Biochemist: The site on this Chloroflexota thioredoxin domain-containing protein mixes acidic side chains with aromatic ones. How does a nanobody cover the greasy parts without stranding charges that would rather be in water?

The target is: MSRKEMKWQGIIIGFAIITLAWIAYTTSYFAKPQPKTGIAPQKGFFAPDFTLTTLTGETISLSDYYGKAVVLNIWASWCKPCQSEMPAIQEMFERYEFEDVVILAVNATSKDSLGNVQEFIEDYQLTFPVPLDIQGNVSSIYQVNALPTTFFIDSQGLIQEIVIGGPMAEALLDTRIQNLLD

The starting nanobody is: QVQLVETGGGLVQTGGSLRLSCKASGRTSNIDANGWFRQAPGKERDFVAKIRWENGKITYADSVKGRFTISRDNASNMVYLLMNNLKPEDTAVYYCAAAARTFVGGSLTRFEIYWGQGTQVTVSS

Here is the predicted structure of the unmutated complex.
Amino acid sequence: MSRKEMKWQGIIIGFAIITLAWIAYTTSYFAKPQPKTGIAPQKGFFAPDFTLTTLTGETISLSDYYGKAVVLNIWASWCKPCQSEMPAIQEMFERYEFEDVVILAVNATSKDSLGNVQEFIEDYQLTFPVPLDIQGNVSSIYQVNALPTTFFIDSQGLIQEIVIGGPMAEALLDTRIQNLLD
Amino acid sequence: QVQLVETGGGLVQTGGSLRLSCKASGRTSNIDANGWFRQAPGKERDFVAKIRWENGKITYADSVKGRFTISRDNASNMVYLLMNNLKPEDTAVYYCAAAARTFVGGSLTRFEIYWGQGTQVTVSS
């Protein structure tokens, strides 16, 4: 085998290595799965993300809870069916606090007052997170026209159920949460 | 951000008593609730007892009501499970748990569950 043939073999091997590295890189880059379901506040869609500050001053985003089931409840302190279901929601918060479930009780603060919310939380002895929708942006993004409205979001961020209106019975809440964990 | 270590397990005869201890360390001010769970061989992990920090509310599994007592000492970051009138069916690995808030990037809050390594409790007939 001549020295020219060995040099050409080295060039061919080097090109083959670069080609395989490029194929591996582009295959890995483009092979990532893309979600088939869009983002919308509807059953079977990915829940729209948001960022709010809670009553206790923490900043949270819905996307912080990817990997956990989320119960997203939208409520107001003056809303009687909201008031009626809060003990059941608190019970679920306590029952599931050692499970991969998060309760986000988003207050419709654009239609409420911070003082009333604080008094209500104290009177009902509620300890779950209360994000404050001061600008009404979350209510608008989620197309909420009735209170309460509750979205049941699985660990992958898909809305599995929506309950419009209330009060939700404890048994209904428990069943919806169990279905999210299955 | 929260670390839990159980002690106090061992071998005891039916009708006997044990006191389990759980020391919490790290960011313990972020703990919302402490609990005890147990796992018998070949079974799923079962709830035993929990205590909430803010209001002191205590919940027991029906199978242990009247026999077990959960308590907490805030000054020492200790959680206890006093187990009286032990039965062979109480034989399990007992785990301490904490439900806590965790900060990521200084401003994000996550709710996390922390588990201890477990301590063996064996109740002989």

Structural biologist: Structures and outcomes here are all computed, so a prediction decides each verdict, not an assay. Numbering runs sequentially along each chain, without an antibody scheme. Initially, binder A33, F37, K50, A97, A99 and I113 surround target F98, while CDR2's K50, R52 and K57 pair with target E94 and E97.

Biochemist: In CDR3, I113 rests against target F98 and E99. Is I113->M likely to reinforce the interaction?

Structural biologist: No, it likely undermines it. The mutant has no reliable pose, so I can only suggest that flexible methionine fits less well than branched isoleucine. The starting design remains the incumbent.

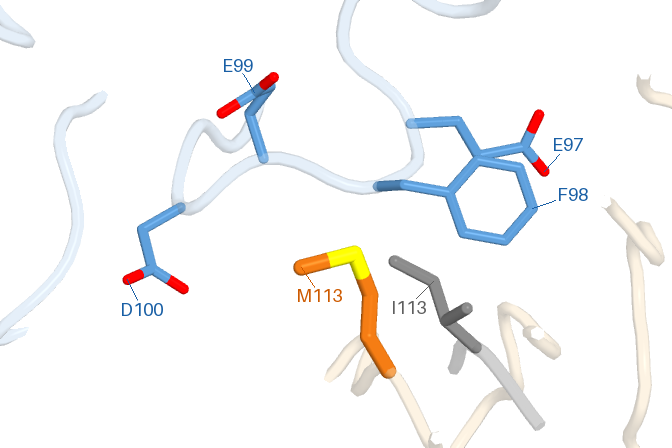
I113->M near target E97, F98, E99 and D100, with the old side chain gray, the new one orange and target residues blue. The close-ups each come from a single predicted structure, whose polar contacts are dashed; the text goes by what most predictions agree on, which may be fewer bonds.

Biochemist: CDR3's F111 lies on target Y65 and P129, and its backbone hydrogen-bonds to K68. Does F111->N compromise binding?

Structural biologist: No, it's a predicted improvement and becomes the incumbent. The backbone bond survives, but the ring's packing disappears, as does binder R110's bond to the target D64 backbone. Those losses don't explain the gain.

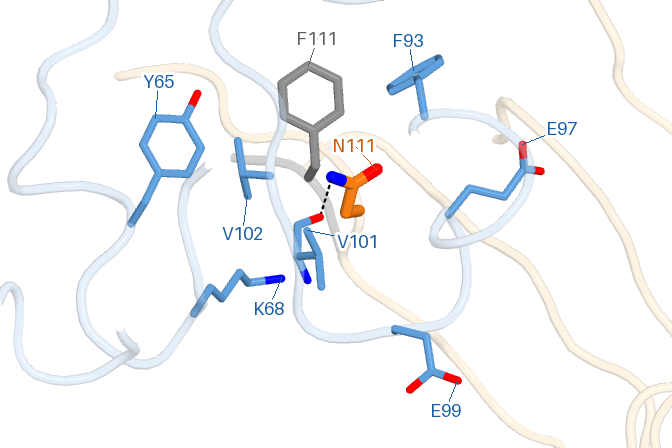
F111->N amid target Y65, K68, F93, E97 and V102.

Biochemist: A99, also in CDR3, touches target F98. Does A99->N strengthen or weaken the complex?

Structural biologist: The prediction is stronger, so it stays. Asparagine keeps that contact and hydrogen-bonds to the target E97 backbone, probably helping anchor the loop. Binder R110 also regains its D64 bond and meets target Y65.

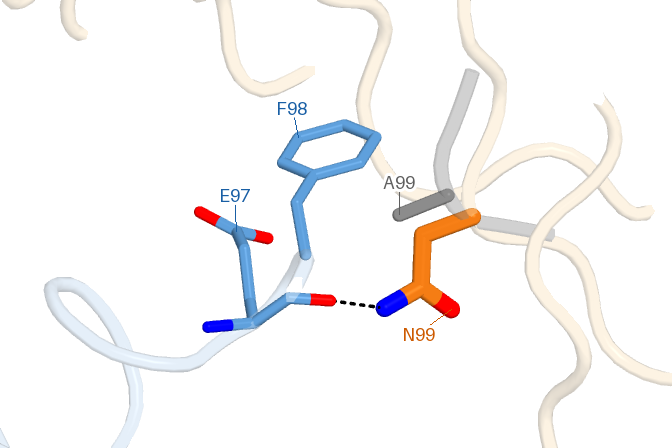
A99->N beside target E97 and F98.

Biochemist: Further along CDR3, G106 has no steady partner, S107 grazes target T59, and R110 contacts target D64, Y65 and the like-charged K68. Say whether G106->T + S107->K + R110->L raises binding.

Structural biologist: It does in the model, and all three carry forward. T106 still lacks a steady contact, K107 leans on target T59, and L110 covers target E58, I60, Y65 and P129. Binder L108 now touches E58 and pairs backbones with T59. Replacing charge repulsion with hydrophobic packing plausibly helps, though no mutation is isolated.

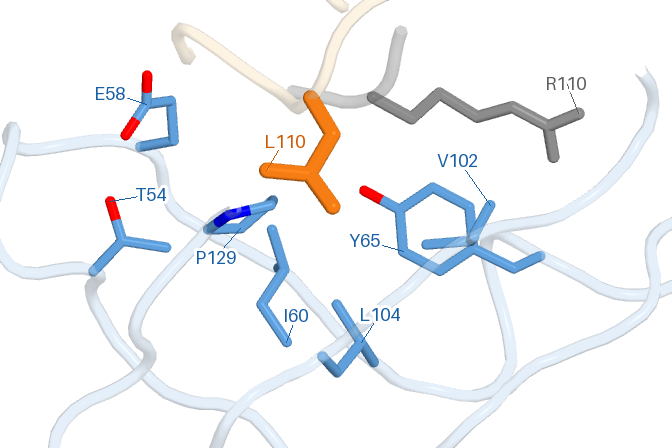
R110->L among target E58, I60, Y65 and P129.

Biochemist: N30 in CDR1 has no lasting target contact. Is N30->G likely to reinforce the interaction?

Structural biologist: Yes, likely reinforced, giving a new incumbent. Glycine makes no steady contact either, so the interface offers no explanation.

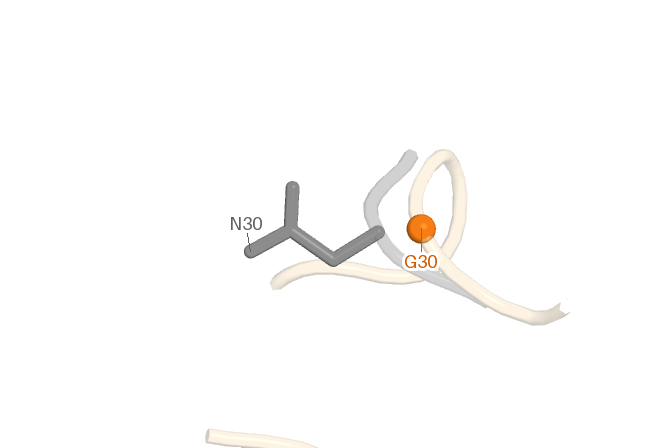
N30->G, with no target residue near enough to draw.

Biochemist: CDR3's F103 has no steady partner in this incumbent, and T109 just brushes target E58 and T59. Does F103->I + T109->N compromise binding?

Structural biologist: No, it's a large predicted improvement, and both are kept. I103 sits against target E58, while N109 skims Y65. Binder N99 adds packing on target E97, R101 bonds to the T127 backbone, and T106 pairs backbones with T59. Binder L110 loses target E58, and E112 its salt bridge to K68. The loop may be settling better overall, but I can't divide the credit.

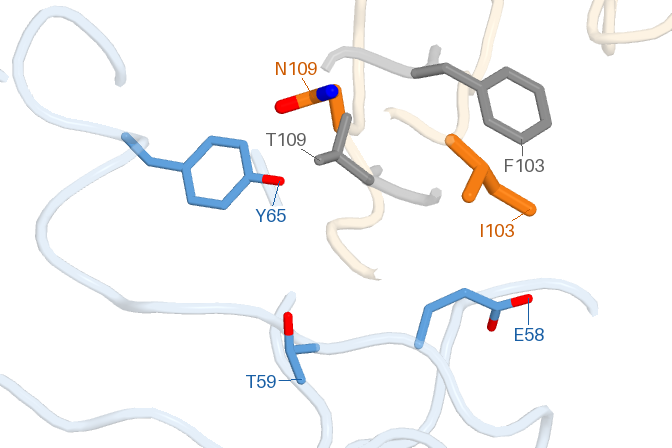
F103->I + T109->N with target E58, T59 and Y65.

Biochemist: CDR2's K50 salt-bridges target E97, bonds to the E94 backbone and lies against F98. Does K50->L strengthen or weaken the complex?

Structural biologist: It weakens it greatly in the prediction, leaving no trustworthy pose. Leucine could supply packing but neither polar interaction, so the lysine's charged tip probably matters. K50 stays.

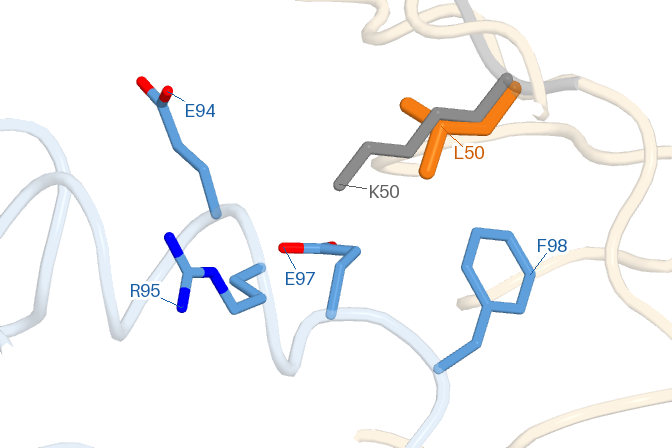
K50->L near target E94, R95, E97 and F98.

Biochemist: Binder I103 touches target E58. L108 touches E58 and I60, with backbone bonds to T59 and Y65. Say whether I103->N + L108->S raises binding.

Structural biologist: It doesn't; predicted binding falls sharply. N103 has no steady contact, and S108 keeps E58 and T59 but loses I60 and Y65. Binder R101 trades target T127 for a salt bridge to E58, and T106 loses its backbone pairing. Stripping two hydrophobic side chains probably costs more than the new contacts repay.

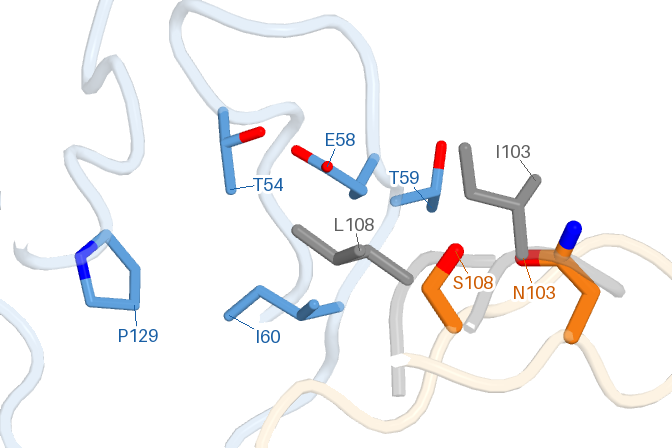
I103->N + L108->S with target T54, E58, T59, I60 and P129.

Biochemist: G35 in CDR1 only grazes target F98, and I103 still rests on target E58. Is G35->Q + I103->K likely to reinforce the interaction?

Structural biologist: No, it likely undermines it badly, and no dependable pose emerges. Glutamine may crowd F98, but the lysine could also be responsible.

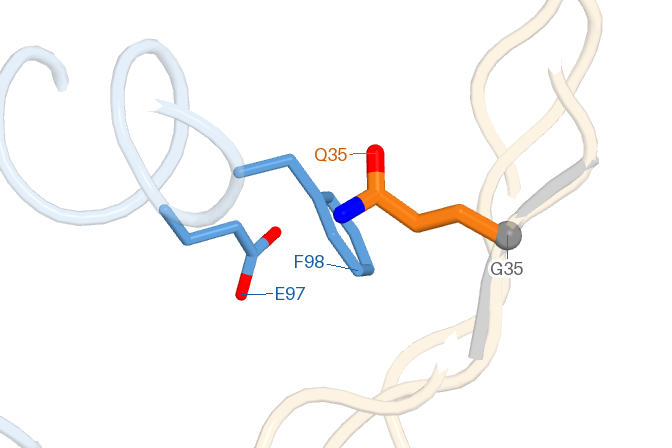
G35->Q laid onto the incumbent's pose, beside target E97 and F98.

Biochemist: CDR1's N34 skims target F98, and K107 now salt-bridges target D64. N111 now hydrogen-bonds to target K68 and the E97 and E99 backbones, and touches V102. Does N34->M + K107->S + N111->F compromise binding?

Structural biologist: Yes, severely, by the prediction. M34 still skims F98, and S107 gives up the salt bridge. F111 packs against target F93, V102 and P129 but retains only its backbone bond to K68, while binder L110 loses target I60. The lost polar contacts are plausible culprits, consistent with the earlier preference for asparagine at 111.

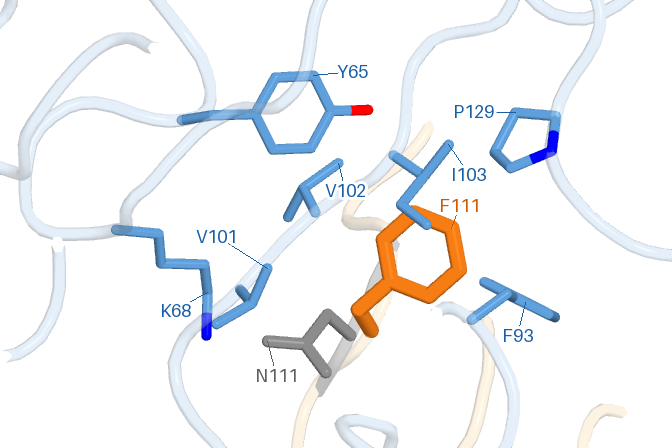
N111->F among target Y65, K68, F93, V102 and P129.

Biochemist: Binder N109 lightly touches target Y65. Does N109->F strengthen or weaken the complex?

Structural biologist: Neither, as modelled, so the incumbent stands. The ring rests on target D64 and binder K107 bonds to target S61, but R101 lets go of T127. These changes may simply cancel.

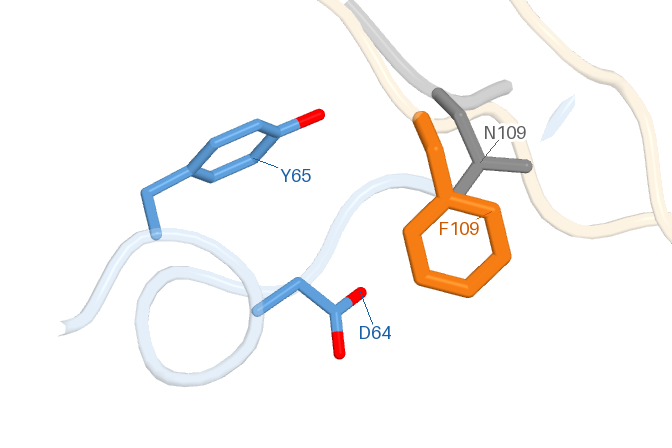
N109->F beside target D64 and Y65.

Biochemist: Binder N99 holds target E97 and F98, K107 pairs with D64, and N111 has its hydrogen-bond network. Say whether N99->S + K107->R + N111->Y raises binding.

Structural biologist: It doesn't; expected binding drops steeply. S99 keeps the E97 backbone bond with less packing, and R107 keeps the salt bridge and adds target S61. Y111 packs like phenylalanine and bonds to the backbone of the target's I103, but loses asparagine's side-chain bonds. Binder L110 loses I60 and its Y65 bond. I suspect the bulky ring, though three mutations share the result.

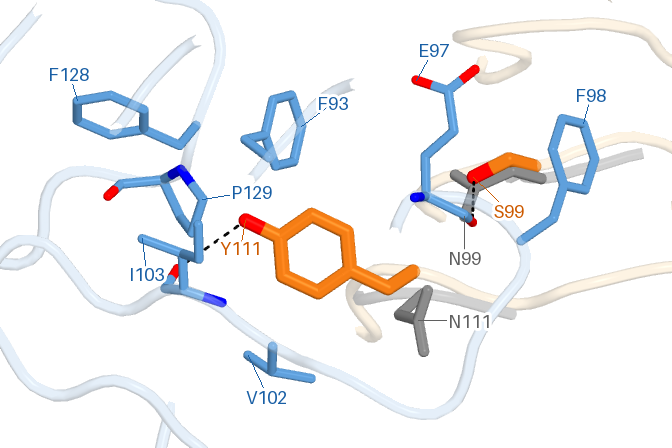
N99->S + N111->Y with target F93, E97, F98, V102 and P129.

Biochemist: CDR3's A97 touches target F98, while N99 and N111 both bond to the target E97 backbone. Is A97->S + N99->D + N111->R likely to reinforce the interaction?

Structural biologist: No, it likely undermines it. S97 still touches F98, and D99 moves its bond to the F98 backbone. R111 bonds to the target F93 and V101 backbones instead, and binder L110 and I113 lose target I60 and E99, respectively. Aspartate may be unwelcome near the glutamates, or arginine too long; this mutant can't separate them.

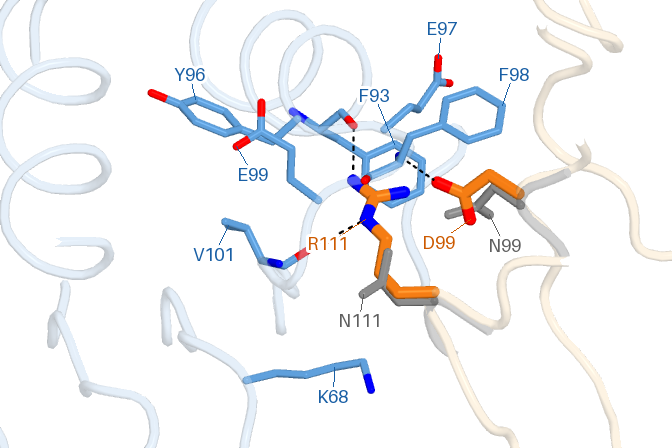
N99->D + N111->R with target K68, F93, E97, F98, E99 and V101.

Biochemist: A33 in CDR1 sits against target F98. Does A33->W compromise binding?

Structural biologist: Yes, the predicted loss is large, with no convincing pose. Tryptophan probably takes up room that F98 needs.

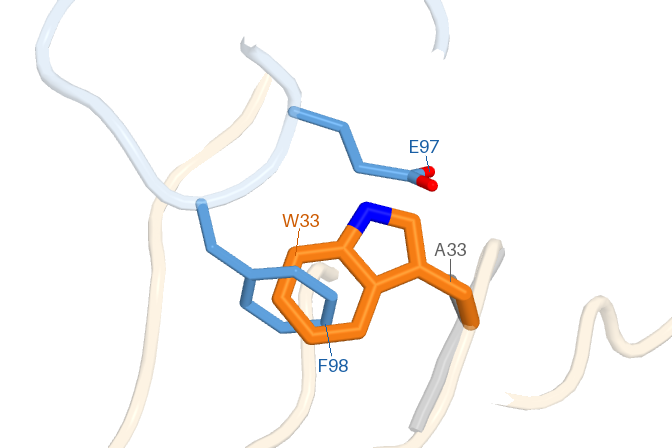
A33->W laid onto the incumbent's pose, beside target E97 and F98.

Biochemist: CDR2's R52 salt-bridges target E97, bonds to T127 and touches E94, while I103 meets E58. Does R52->Y + I103->W strengthen or weaken the complex?

Structural biologist: It weakens it greatly in the model. Y52 merely packs on E97, although W103 both touches and hydrogen-bonds to E58. Binder N111 trades bonds to target K68 and E97 for one to the V101 backbone. Losing arginine's charge pair is a plausible cause, but tryptophan may contribute.

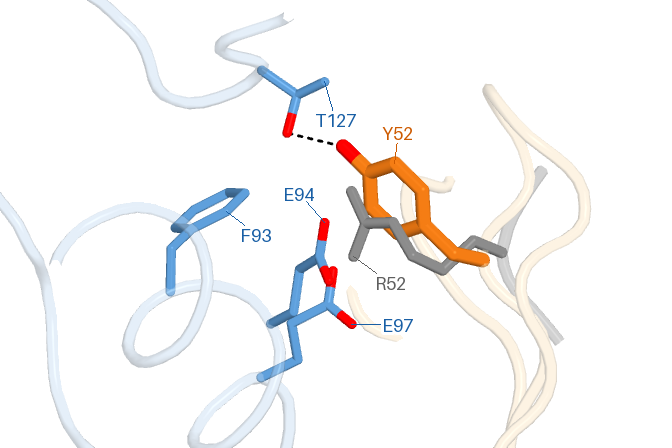
R52->Y near target F93, E94, E97 and T127.

Biochemist: Binder I103's only partner is target E58. Say whether I103->G raises binding.

Structural biologist: It doesn't; it lowers predicted binding. Glycine loses E58, and binder N111 makes the same trade as in the previous mutant. Isoleucine may therefore help position the loop as well as pack.

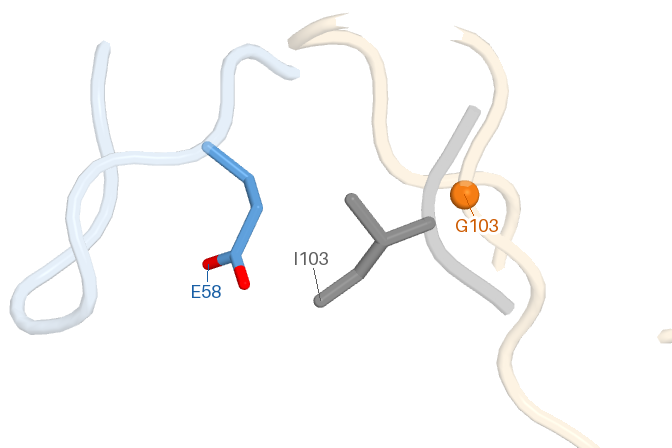
I103->G beside target E58.

Biochemist: Which design comes out best?

Structural biologist: The incumbent carrying N30->G + A99->N + F103->I + G106->T + S107->K + T109->N + R110->L + F111->N. It has a confident modelled interface and is predicted to bind far better than the start.

Its sequence is: QVQLVETGGGLVQTGGSLRLSCKASGRTSGIDANGWFRQAPGKERDFVAKIRWENGKITYADSVKGRFTISRDNASNMVYLLMNNLKPEDTAVYYCAANARTIVGTKLNLNEIYWGQGTQVTVSS

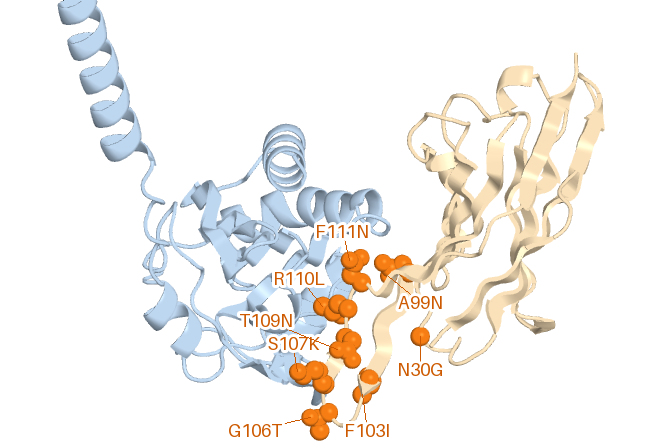
The final complex, with the target pale blue, the binder pale orange and side chains differing from the start as orange spheres.

Biochemist: So what does this target want from a binder?

Structural biologist: The predictions favor a snug enclosure for target F98, lined by small A33 and A97 alongside F37 and I113. They favor positive K50, R52 and K57 facing target E94 and E97, and K107 facing D64, although only K50 is changed alone. Compact, neutral asparagines at binder 99 and 111 suit the target's backbone around E97. Aliphatic I103, L108 and L110 cover target E58, I60, Y65 and P129, while binder T106 and L108 pair backbones with T59. Binder position 109 accepts asparagine or phenylalanine, and 30 prefers glycine for reasons the contacts don't reveal.

The predictions argue against bulk at binder 33, methionine at 113, removing CDR2's positive charges, trimming CDR3's aliphatic side chains, and large residues at 111.